Side-chain replacements in a minibinder against a Bacteroidota HPt domain-containing protein

This site on an HPt domain-containing protein from Bacteroidota posed a problem of mixed chemistry: its helices presented nonpolar side chains among polar and positively charged ones, which are costly to strip of water. The binder was a 63-residue minibinder that faced it with two helices. All structures and binding changes came from computational modelling, not from measurement.

Target sequence: MNADGKMTYIDLTNLKAISRDDSARMHKYLVQFEHLIPERTHQLEKALTDQNRLRIRQILHKMSPQLQFFGIQNIMVTVQRLEFEYETMSLLELEQLVNEIIVKLQGALFEVSEYIRLHFK

Starting binder sequence: LSPGKTKEQIKDELTDIASKLGYDVIKLWKESDGSEEDKKILDIGSDAILKLMDILIALLRIN

Predicted structure:
Amino acid sequence: MNADGKMTYIDLTNLKAISRDDSARMHKYLVQFEHLIPERTHQLEKALTDQNRLRIRQILHKMSPQLQFFGIQNIMVTVQRLEFEYETMSLLELEQLVNEIIVKLQGALFEVSEYIRLHFK
Amino acid sequence: LSPGKTKEQIKDELTDIASKLGYDVIKLWKESDGSEEDKKILDIGSDAILKLMDILIALLRIN
């Protein structure tokens, strides 16, 4: 999040639209996403360590609706590539793409946490 | 007898439905001209997405 409060990783336009700017809905789903990210990041790291390509795909597929609603920039291209190519890509490329996703999720986590702190405390 | 769906297959299908519905509702929000018909569809669709998100979060926490 930059100095004027604009976000680099998340875009809440979609969440605001479906919640129709209701403060309680916004708070609920932002908190749920804030709790979800660490759980999914840990699951991705473990699945990568285990070289469990199917599990990586399953985790990312299950996250897809939340990633869409929180508008995480450019993450869906990488997720889609993993969903279609996870069985055939090299281990090096798999690690690079999963780690890219984790970095973007951590950036999104920071921005969601800051948004909650500024607007709902 | 047809084989029953596994819990994981049901979760995947609910996720697919939520993703497709989410894409369509968001696209309609972006393309809407503000007609009363669009407003009704968007209101109903947005509520449906929010309920699906609740279901998916509950199911996904078990995994």
């Amino acid at each position: 999040m930059n100095a004027d409060g604009k976000m680099t990783y998340i875009d809440l336009t979609n969440l605001k639209a479906i919640s129709r700017d209701d403060s309680a809905r916004m708070h609920k789903y932002l908190v749920q996403f804030e709790h979800l990210i660490p759980e999914r990041t840990h699951q991705l790291e473990k699945a990568l360590t285990d070289q469990n390509r199917l599990r990586i795909r399953q985790i990312l597929h299950k996250m897809s609706p939340q990633l869409q609603f929180f508008g995480i920039q450019n993450i869906m291209v990488t997720v889609q590539r993993l969903e279609f190519e996870y069985e055939t890509m090299s281990l090096l490329e798999l690690e690079q793409l999963v780690n890219e996703i984790i970095v973007k999720l951590q950036g999104a986590l920071f921005e969601v946490s800051e948004y909650i702190r500024l607007h709902f405390k | 007898l047809s084989p029953g769906k596994t819990k994981e297959q049901i979760k995947d299908e609910l996720t697919d439905i939520a993703s497709k519905l989410g894409y369509d509702v968001i696209k309609l929000w972006k393309e809407s001209d503000g007609s009363e018909e669009d407003k009704k569809i968007l209101d109903i669709g947005s509520d449906a997405i929010l309920k699906l998100m609740d279901i998916l979060i509950a199911l996904l926490r078990i995994n």

Each trial was made from the best design so far and compared with it, and replacements were carried forward only where stated.

Trial 1 was Ala18Val + Arg61Thr. Binder Ala18, in the first helix, touched target Pro65, while the loop residue Arg61 had no steady partner. Predicted binding was about the same. Valine still met Pro65 and threonine stayed free, suggesting that the added bulk covered little new surface.

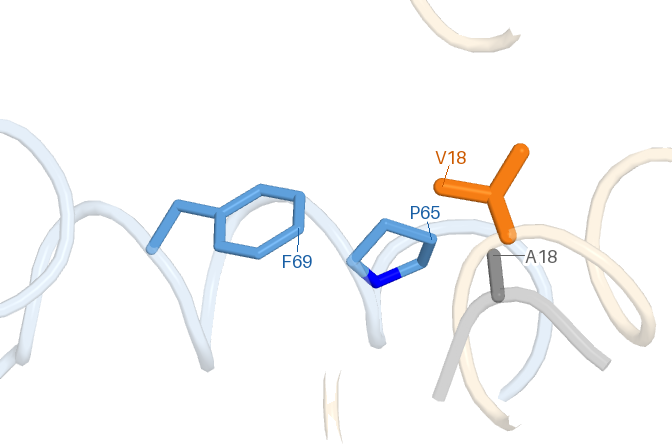
Ala18Val beside target Pro65 and Phe69, with the old side chain gray, the new one orange and target residues blue. Dashes in these pictures mark polar contacts in a single prediction; the text follows the consensus of the predictions, so the two can differ.

Trial 2, Ser46Asp, changed a second-helix serine lying against target Ile18 and Arg20. The variant was a poorer predicted binder. It could not be placed on the target with confidence, perhaps because burying a charge beside the isoleucine cost more than the arginine could repay.

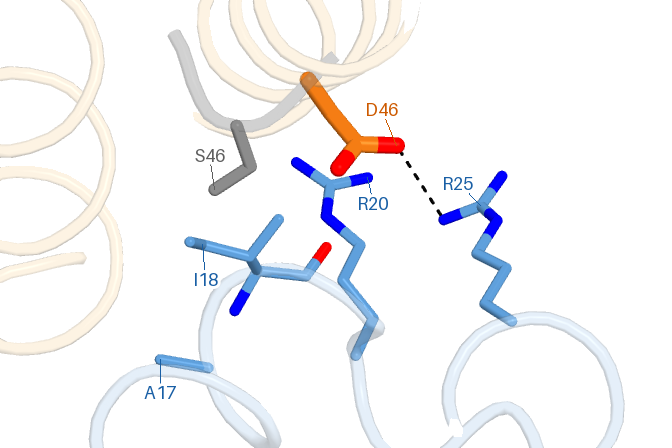
Ser46Asp with target Ala17, Ile18, Arg20 and Arg25.

In trial 3, Gln9Glu altered a first-helix residue with no lasting target contact. Computed binding was essentially unchanged. The glutamate found no partner either, as expected for a position away from the interface.

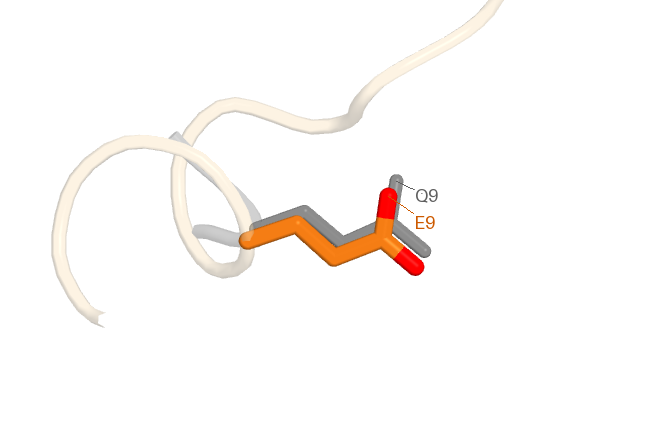
Gln9Glu, with no target residue near enough to be drawn.

Trial 4 made Ile57Tyr in the second helix, where isoleucine rested against target Gln32. This was a far better predicted binder and became the best design so far. Tyrosine kept that contact and reached target His35, touching it and hydrogen bonding to it, while binder Asp54 gained a hydrogen bond to target Gln32. A side chain with a polar end probably suited these polar neighbors better than isoleucine.

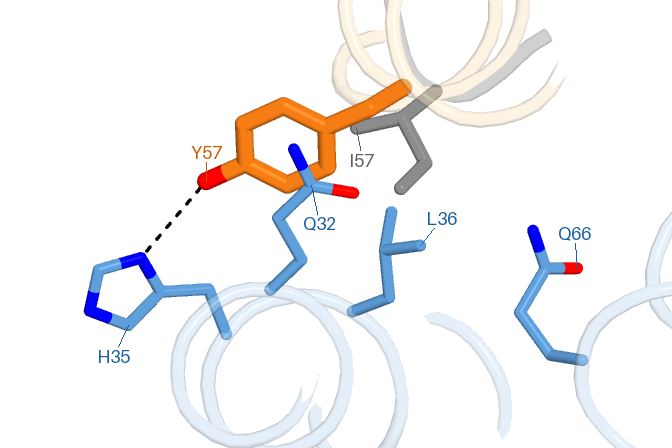
Ile57Tyr among target Gln32, His35, Leu36 and Gln66.

Trial 5, Asp54Leu, replaced a second-helix aspartate that formed a salt bridge with target Lys28 and hydrogen bonds with target Tyr29 and Gln32. It was computed to be strongly unfavorable. No reliable binding arrangement emerged, likely because leucine, though similar in shape, can make none of those polar bonds.

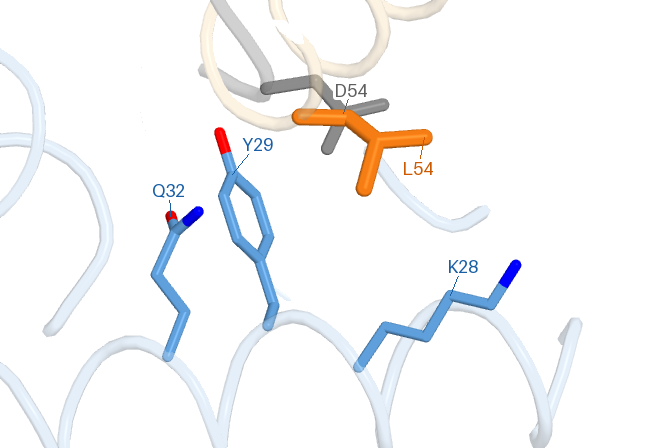
Asp54Leu facing target Lys28, Tyr29 and Gln32.

Trial 6 put Ala18Leu at the first-helix position touching target Pro65. The replacement was expected to help and was carried forward with Ile57Tyr. Leucine contacted both Pro65 and Phe69 of the target, so its length apparently reached nonpolar surface that alanine and valine had not.

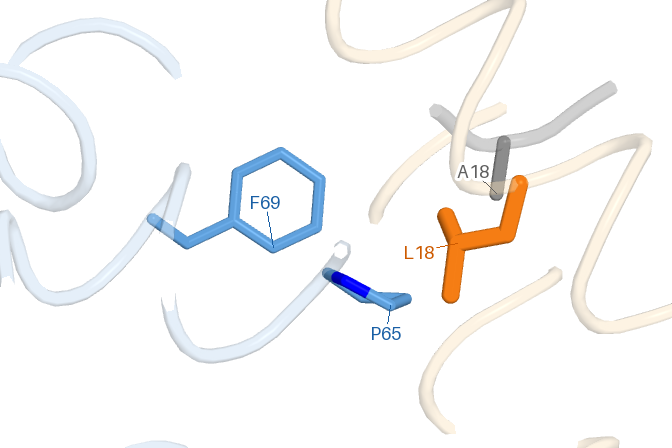
Ala18Leu next to target Pro65 and Phe69.

In trial 7, Thr15Leu changed a first-helix residue set against target Lys62 and Pro65. The result was a poorer predicted binder. Leucine kept both neighbors, but binder Asp16 lost its hydrogen bond to target His61, possibly because the larger side chain disturbed the local fit.

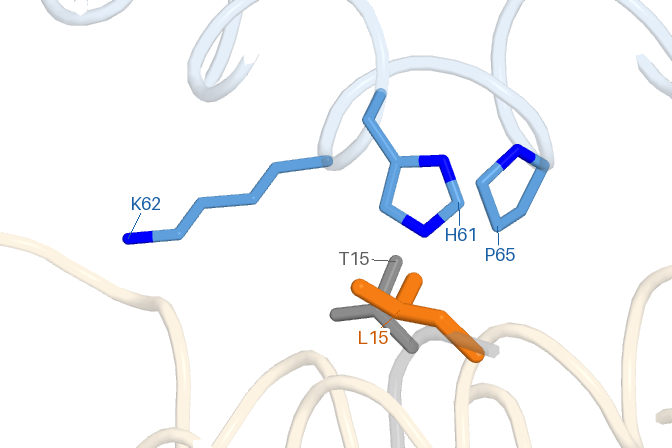
Thr15Leu near target His61, Lys62 and Pro65.

Trial 8 was Tyr23Glu + Leu50Tyr. Binder Tyr23, in the first helix, grazed target Gln68; Leu50, in the second, lay against target Ile18 and Tyr29. The pair was computed to be unfavorable. Glutamate remained peripheral, while the new tyrosine left Ile18 and met target Arg25, Lys28 and Tyr29. Losing leucine's nonpolar fit may have mattered, but neither replacement was tested alone.

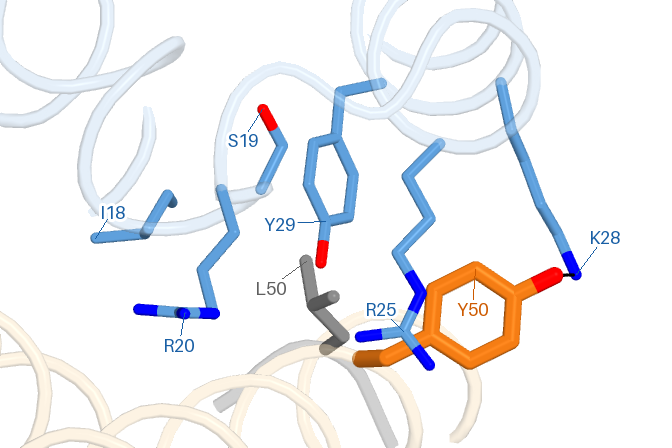
Leu50Tyr with target Ile18, Arg25, Lys28 and Tyr29 among its neighbors.

Trial 9 combined Asp16Ser + Tyr23Asp in the first helix, where the aspartate hydrogen bonded to target His61 and the tyrosine brushed target Gln68. Together they were expected to hurt. Serine kept the His61 bond and the new aspartate formed one with Gln68, so the contacts did not explain the result.

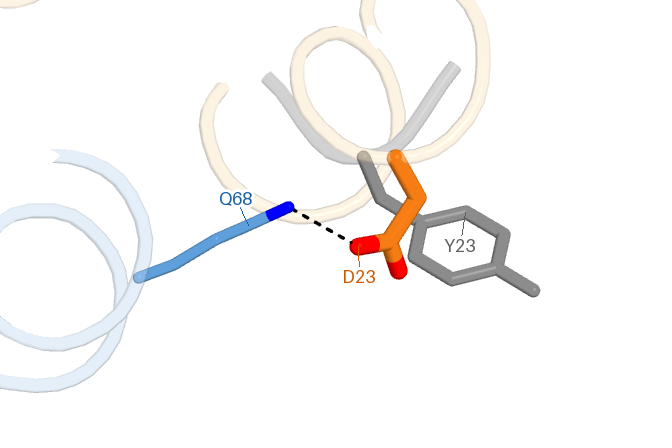
Tyr23Asp beside target Gln68.

Trial 10 made Ser46Tyr + Met53Phe in the second helix. The serine touched target Ile18 and Arg20, and the methionine touched target Tyr29 and Phe69. This variant was a far poorer predicted binder. Both rings retained those partners and tyrosine added target Ala17, but binder Trp29 lost contact with target Arg20. Crowding was plausible, although this trial alone could not assign it to either ring.

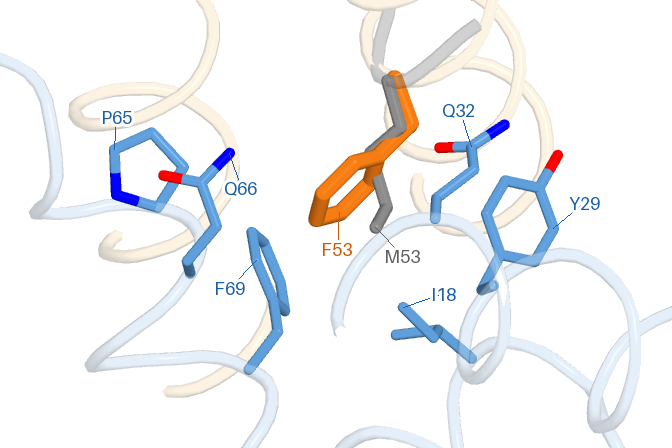
Met53Phe amid target Ile18, Tyr29, Pro65 and Phe69.

Trial 11, Asp43Trp, replaced a second-helix aspartate salt bridged to target Arg20. It was computed to be unfavorable. Tryptophan leaned against the arginine, which lost its contacts with binder Trp29 and Ser46. An aromatic contact seemed a weak substitute for the charge pair.

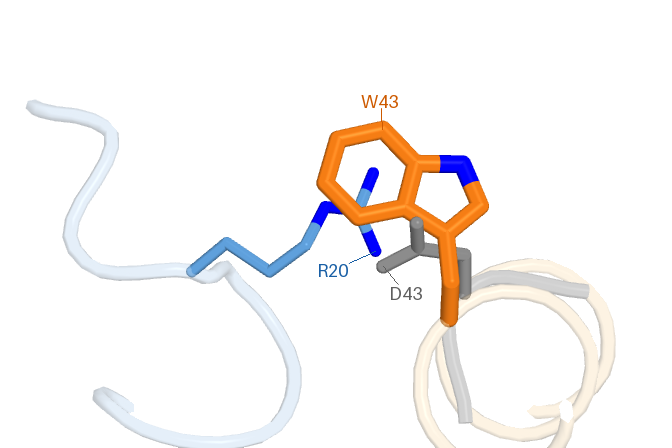
Asp43Trp alongside target Arg20.

Trial 12 was Leu28Phe + Trp29Phe in the first helix. Binder Leu28 had no regular target partner, whereas Trp29 touched target Ala17 and Arg20. The combination was expected to hurt. Position 28 stayed out of contact, and the smaller ring at 29 kept only Ala17. Reduced reach was a possible cause, though the replacements were not separated.

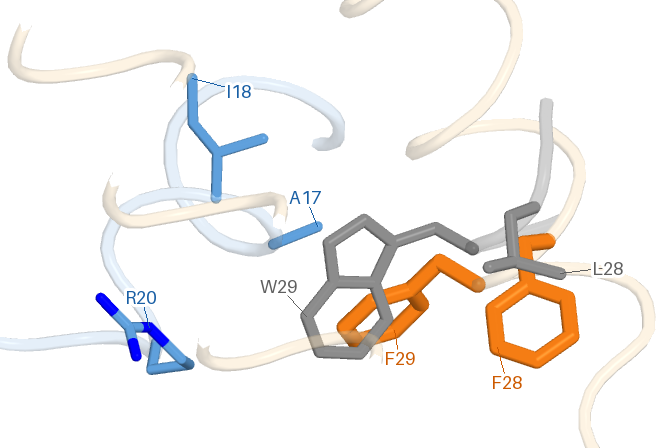
Leu28Phe + Trp29Phe with target Ala17, Ile18 and Arg20.

In trial 13, Ser46Tyr + Arg61Gln changed the serine beside target Ile18 and Arg20 and a loop arginine that now skimmed target His35. A poorer predicted binder resulted. Tyrosine again added target Ala17 as binder Trp29 lost Arg20, and glutamine had no steady partner. The tyrosine and tryptophan may have competed for space.

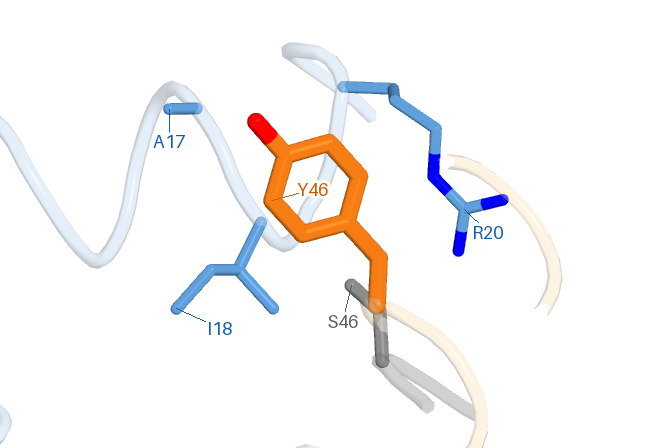
Ser46Tyr near target Ala17, Ile18 and Arg20.

Trial 14 was Asp12Glu + Met53Phe. Binder Asp12, in the first helix, paired with target Lys62, and Met53 lay against target Tyr29 and Phe69. The computed effect was strongly unfavorable. Glutamate switched to target Arg57 and His61. Phenylalanine added target Ile18 and Pro65, but binder Leu18 lost target Phe69, suggesting that the ring made its contacts at a neighbor's expense.

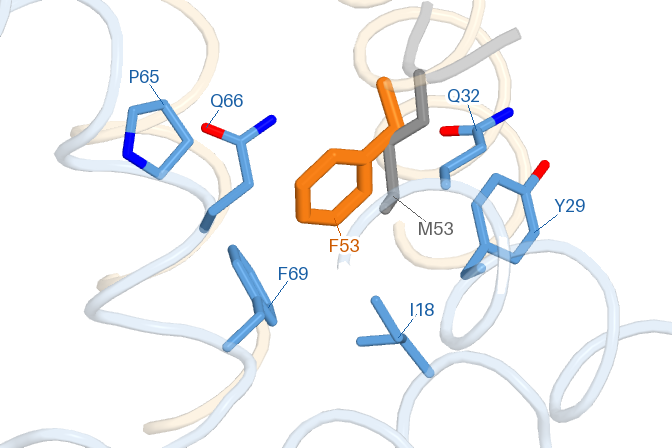
Met53Phe surrounded by target Ile18, Tyr29, Pro65 and Phe69.

Trial 15 tested Ser46Tyr alone, at the serine touching target Ile18 and Arg20. It was expected to hurt. Once more tyrosine added target Ala17 while binder Trp29 lost Arg20; its bulk or its hydroxyl may have fitted poorly. The penalty was smaller than in trial 10, implying that Met53Phe had done additional harm there.

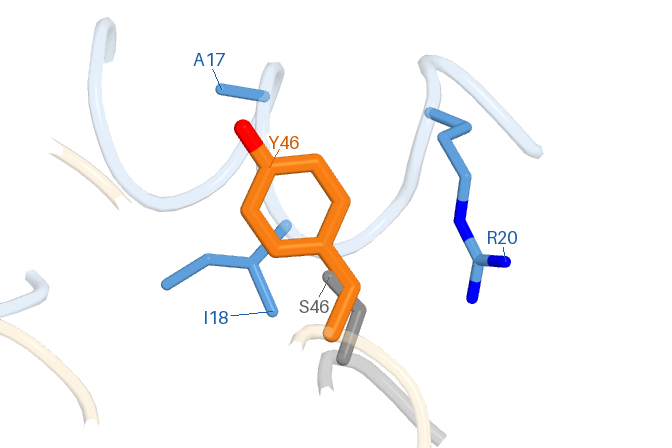
Ser46Tyr facing target Ala17, Ile18 and Arg20.

Trial 16, Asp54Thr, changed the aspartate bonded to target Lys28, Tyr29 and Gln32. The variant was a much poorer predicted binder. As with leucine, its placement on the target was uncertain. A small polar group seemed insufficient, pointing to a need for the carboxylate's charge and geometry.

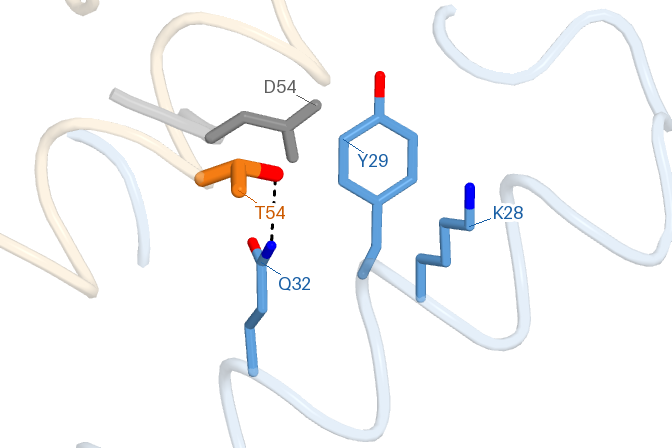
Asp54Thr beside target Lys28, Tyr29 and Gln32.

Trial 17 combined Lys11Glu + Ser46Phe. Binder Lys11, in the first helix, had no persistent target contact, and Ser46 touched target Ile18 and Arg20. The pair was computed to be favorable, and both were carried forward. Glutamate formed salt bridges with target Arg40 and Lys62, and binder Glu8 gained one with target Arg55. Phenylalanine met target Ala17, Ile18 and Arg20, just as tyrosine had. The charge pairs may have driven the gain, or the ring may have fitted better without a hydroxyl; neither replacement could be credited alone.

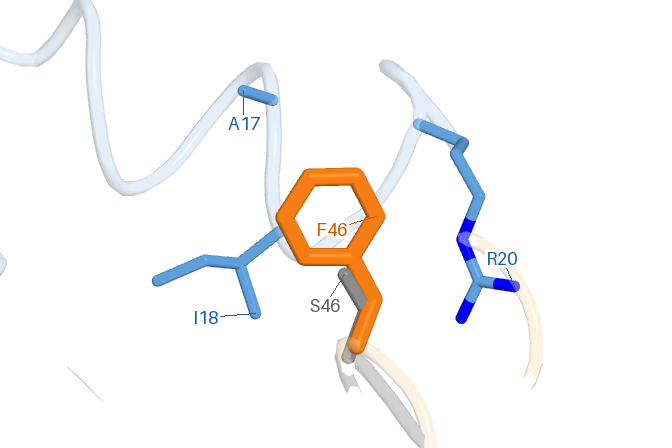
Ser46Phe with target Ala17, Ile18 and Arg20.

Trial 18, Tyr57Glu, replaced the tyrosine that touched target Gln32 and hydrogen bonded to target His35. Predicted binding stayed roughly level, and tyrosine was retained. Glutamate touched only Gln32, and binder Asp54 lost its hydrogen bond to that residue. The ring and those bonds thus seemed dispensable in this design, perhaps because glutamate also suited the polar surroundings.

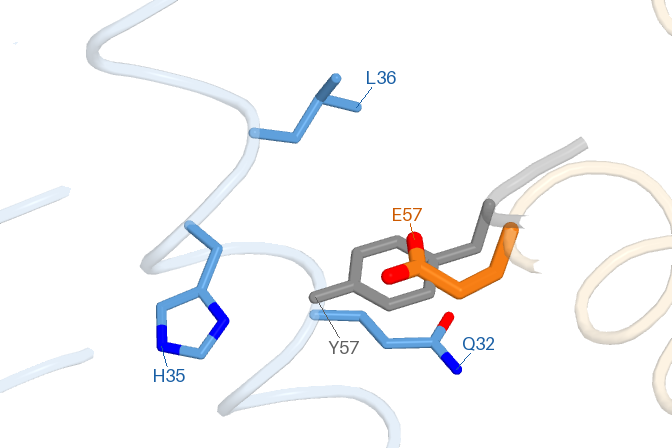
Tyr57Glu near target Gln32, His35 and Leu36.

The best design overall came from trial 17 and carried Lys11Glu + Ala18Leu + Ser46Phe + Ile57Tyr. It was a far better predicted binder than the start, with a confidently modelled interface.

Final binder sequence: LSPGKTKEQIEDELTDILSKLGYDVIKLWKESDGSEEDKKILDIGFDAILKLMDILYALLRIN

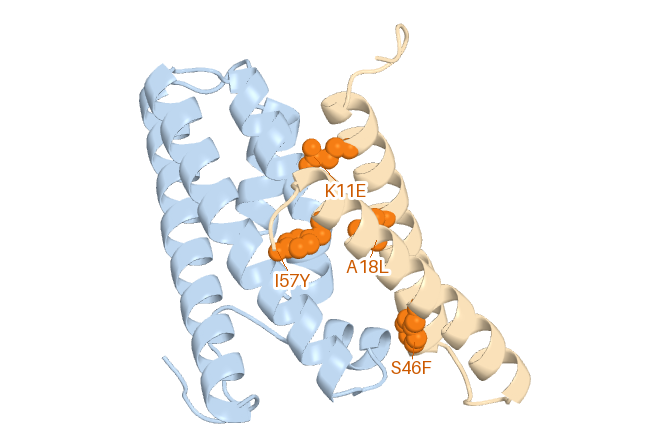
The whole final complex, with the target pale blue, the binder pale orange and side chains that differ from the start as orange spheres.

The predictions favored a fitted nonpolar center bordered by acidic side chains. In the center, they favored leucine at binder position 18, long enough to reach target Pro65 and Phe69, and supported keeping binder Leu50 and the flexible Met53 against target Tyr29, with binder Trp29 nearby, although those three were changed only in pairs. At the border, binder Asp54 toward target Lys28 was especially sensitive, and binder Asp43 toward target Arg20 also mattered. At binder position 57, tyrosine was strongly preferred to isoleucine, and glutamate later served about as well. Binder Glu11 and Phe46 were favored as a pair.

The predictions disfavored trading those aspartates for the uncharged residues tried, placing aspartate or tyrosine at binder position 46, and using leucine at 15 or, apparently, phenylalanine at 53. Extra bulk was often computed to hurt where it displaced a neighbor's contacts, even when the new side chain touched more of the target.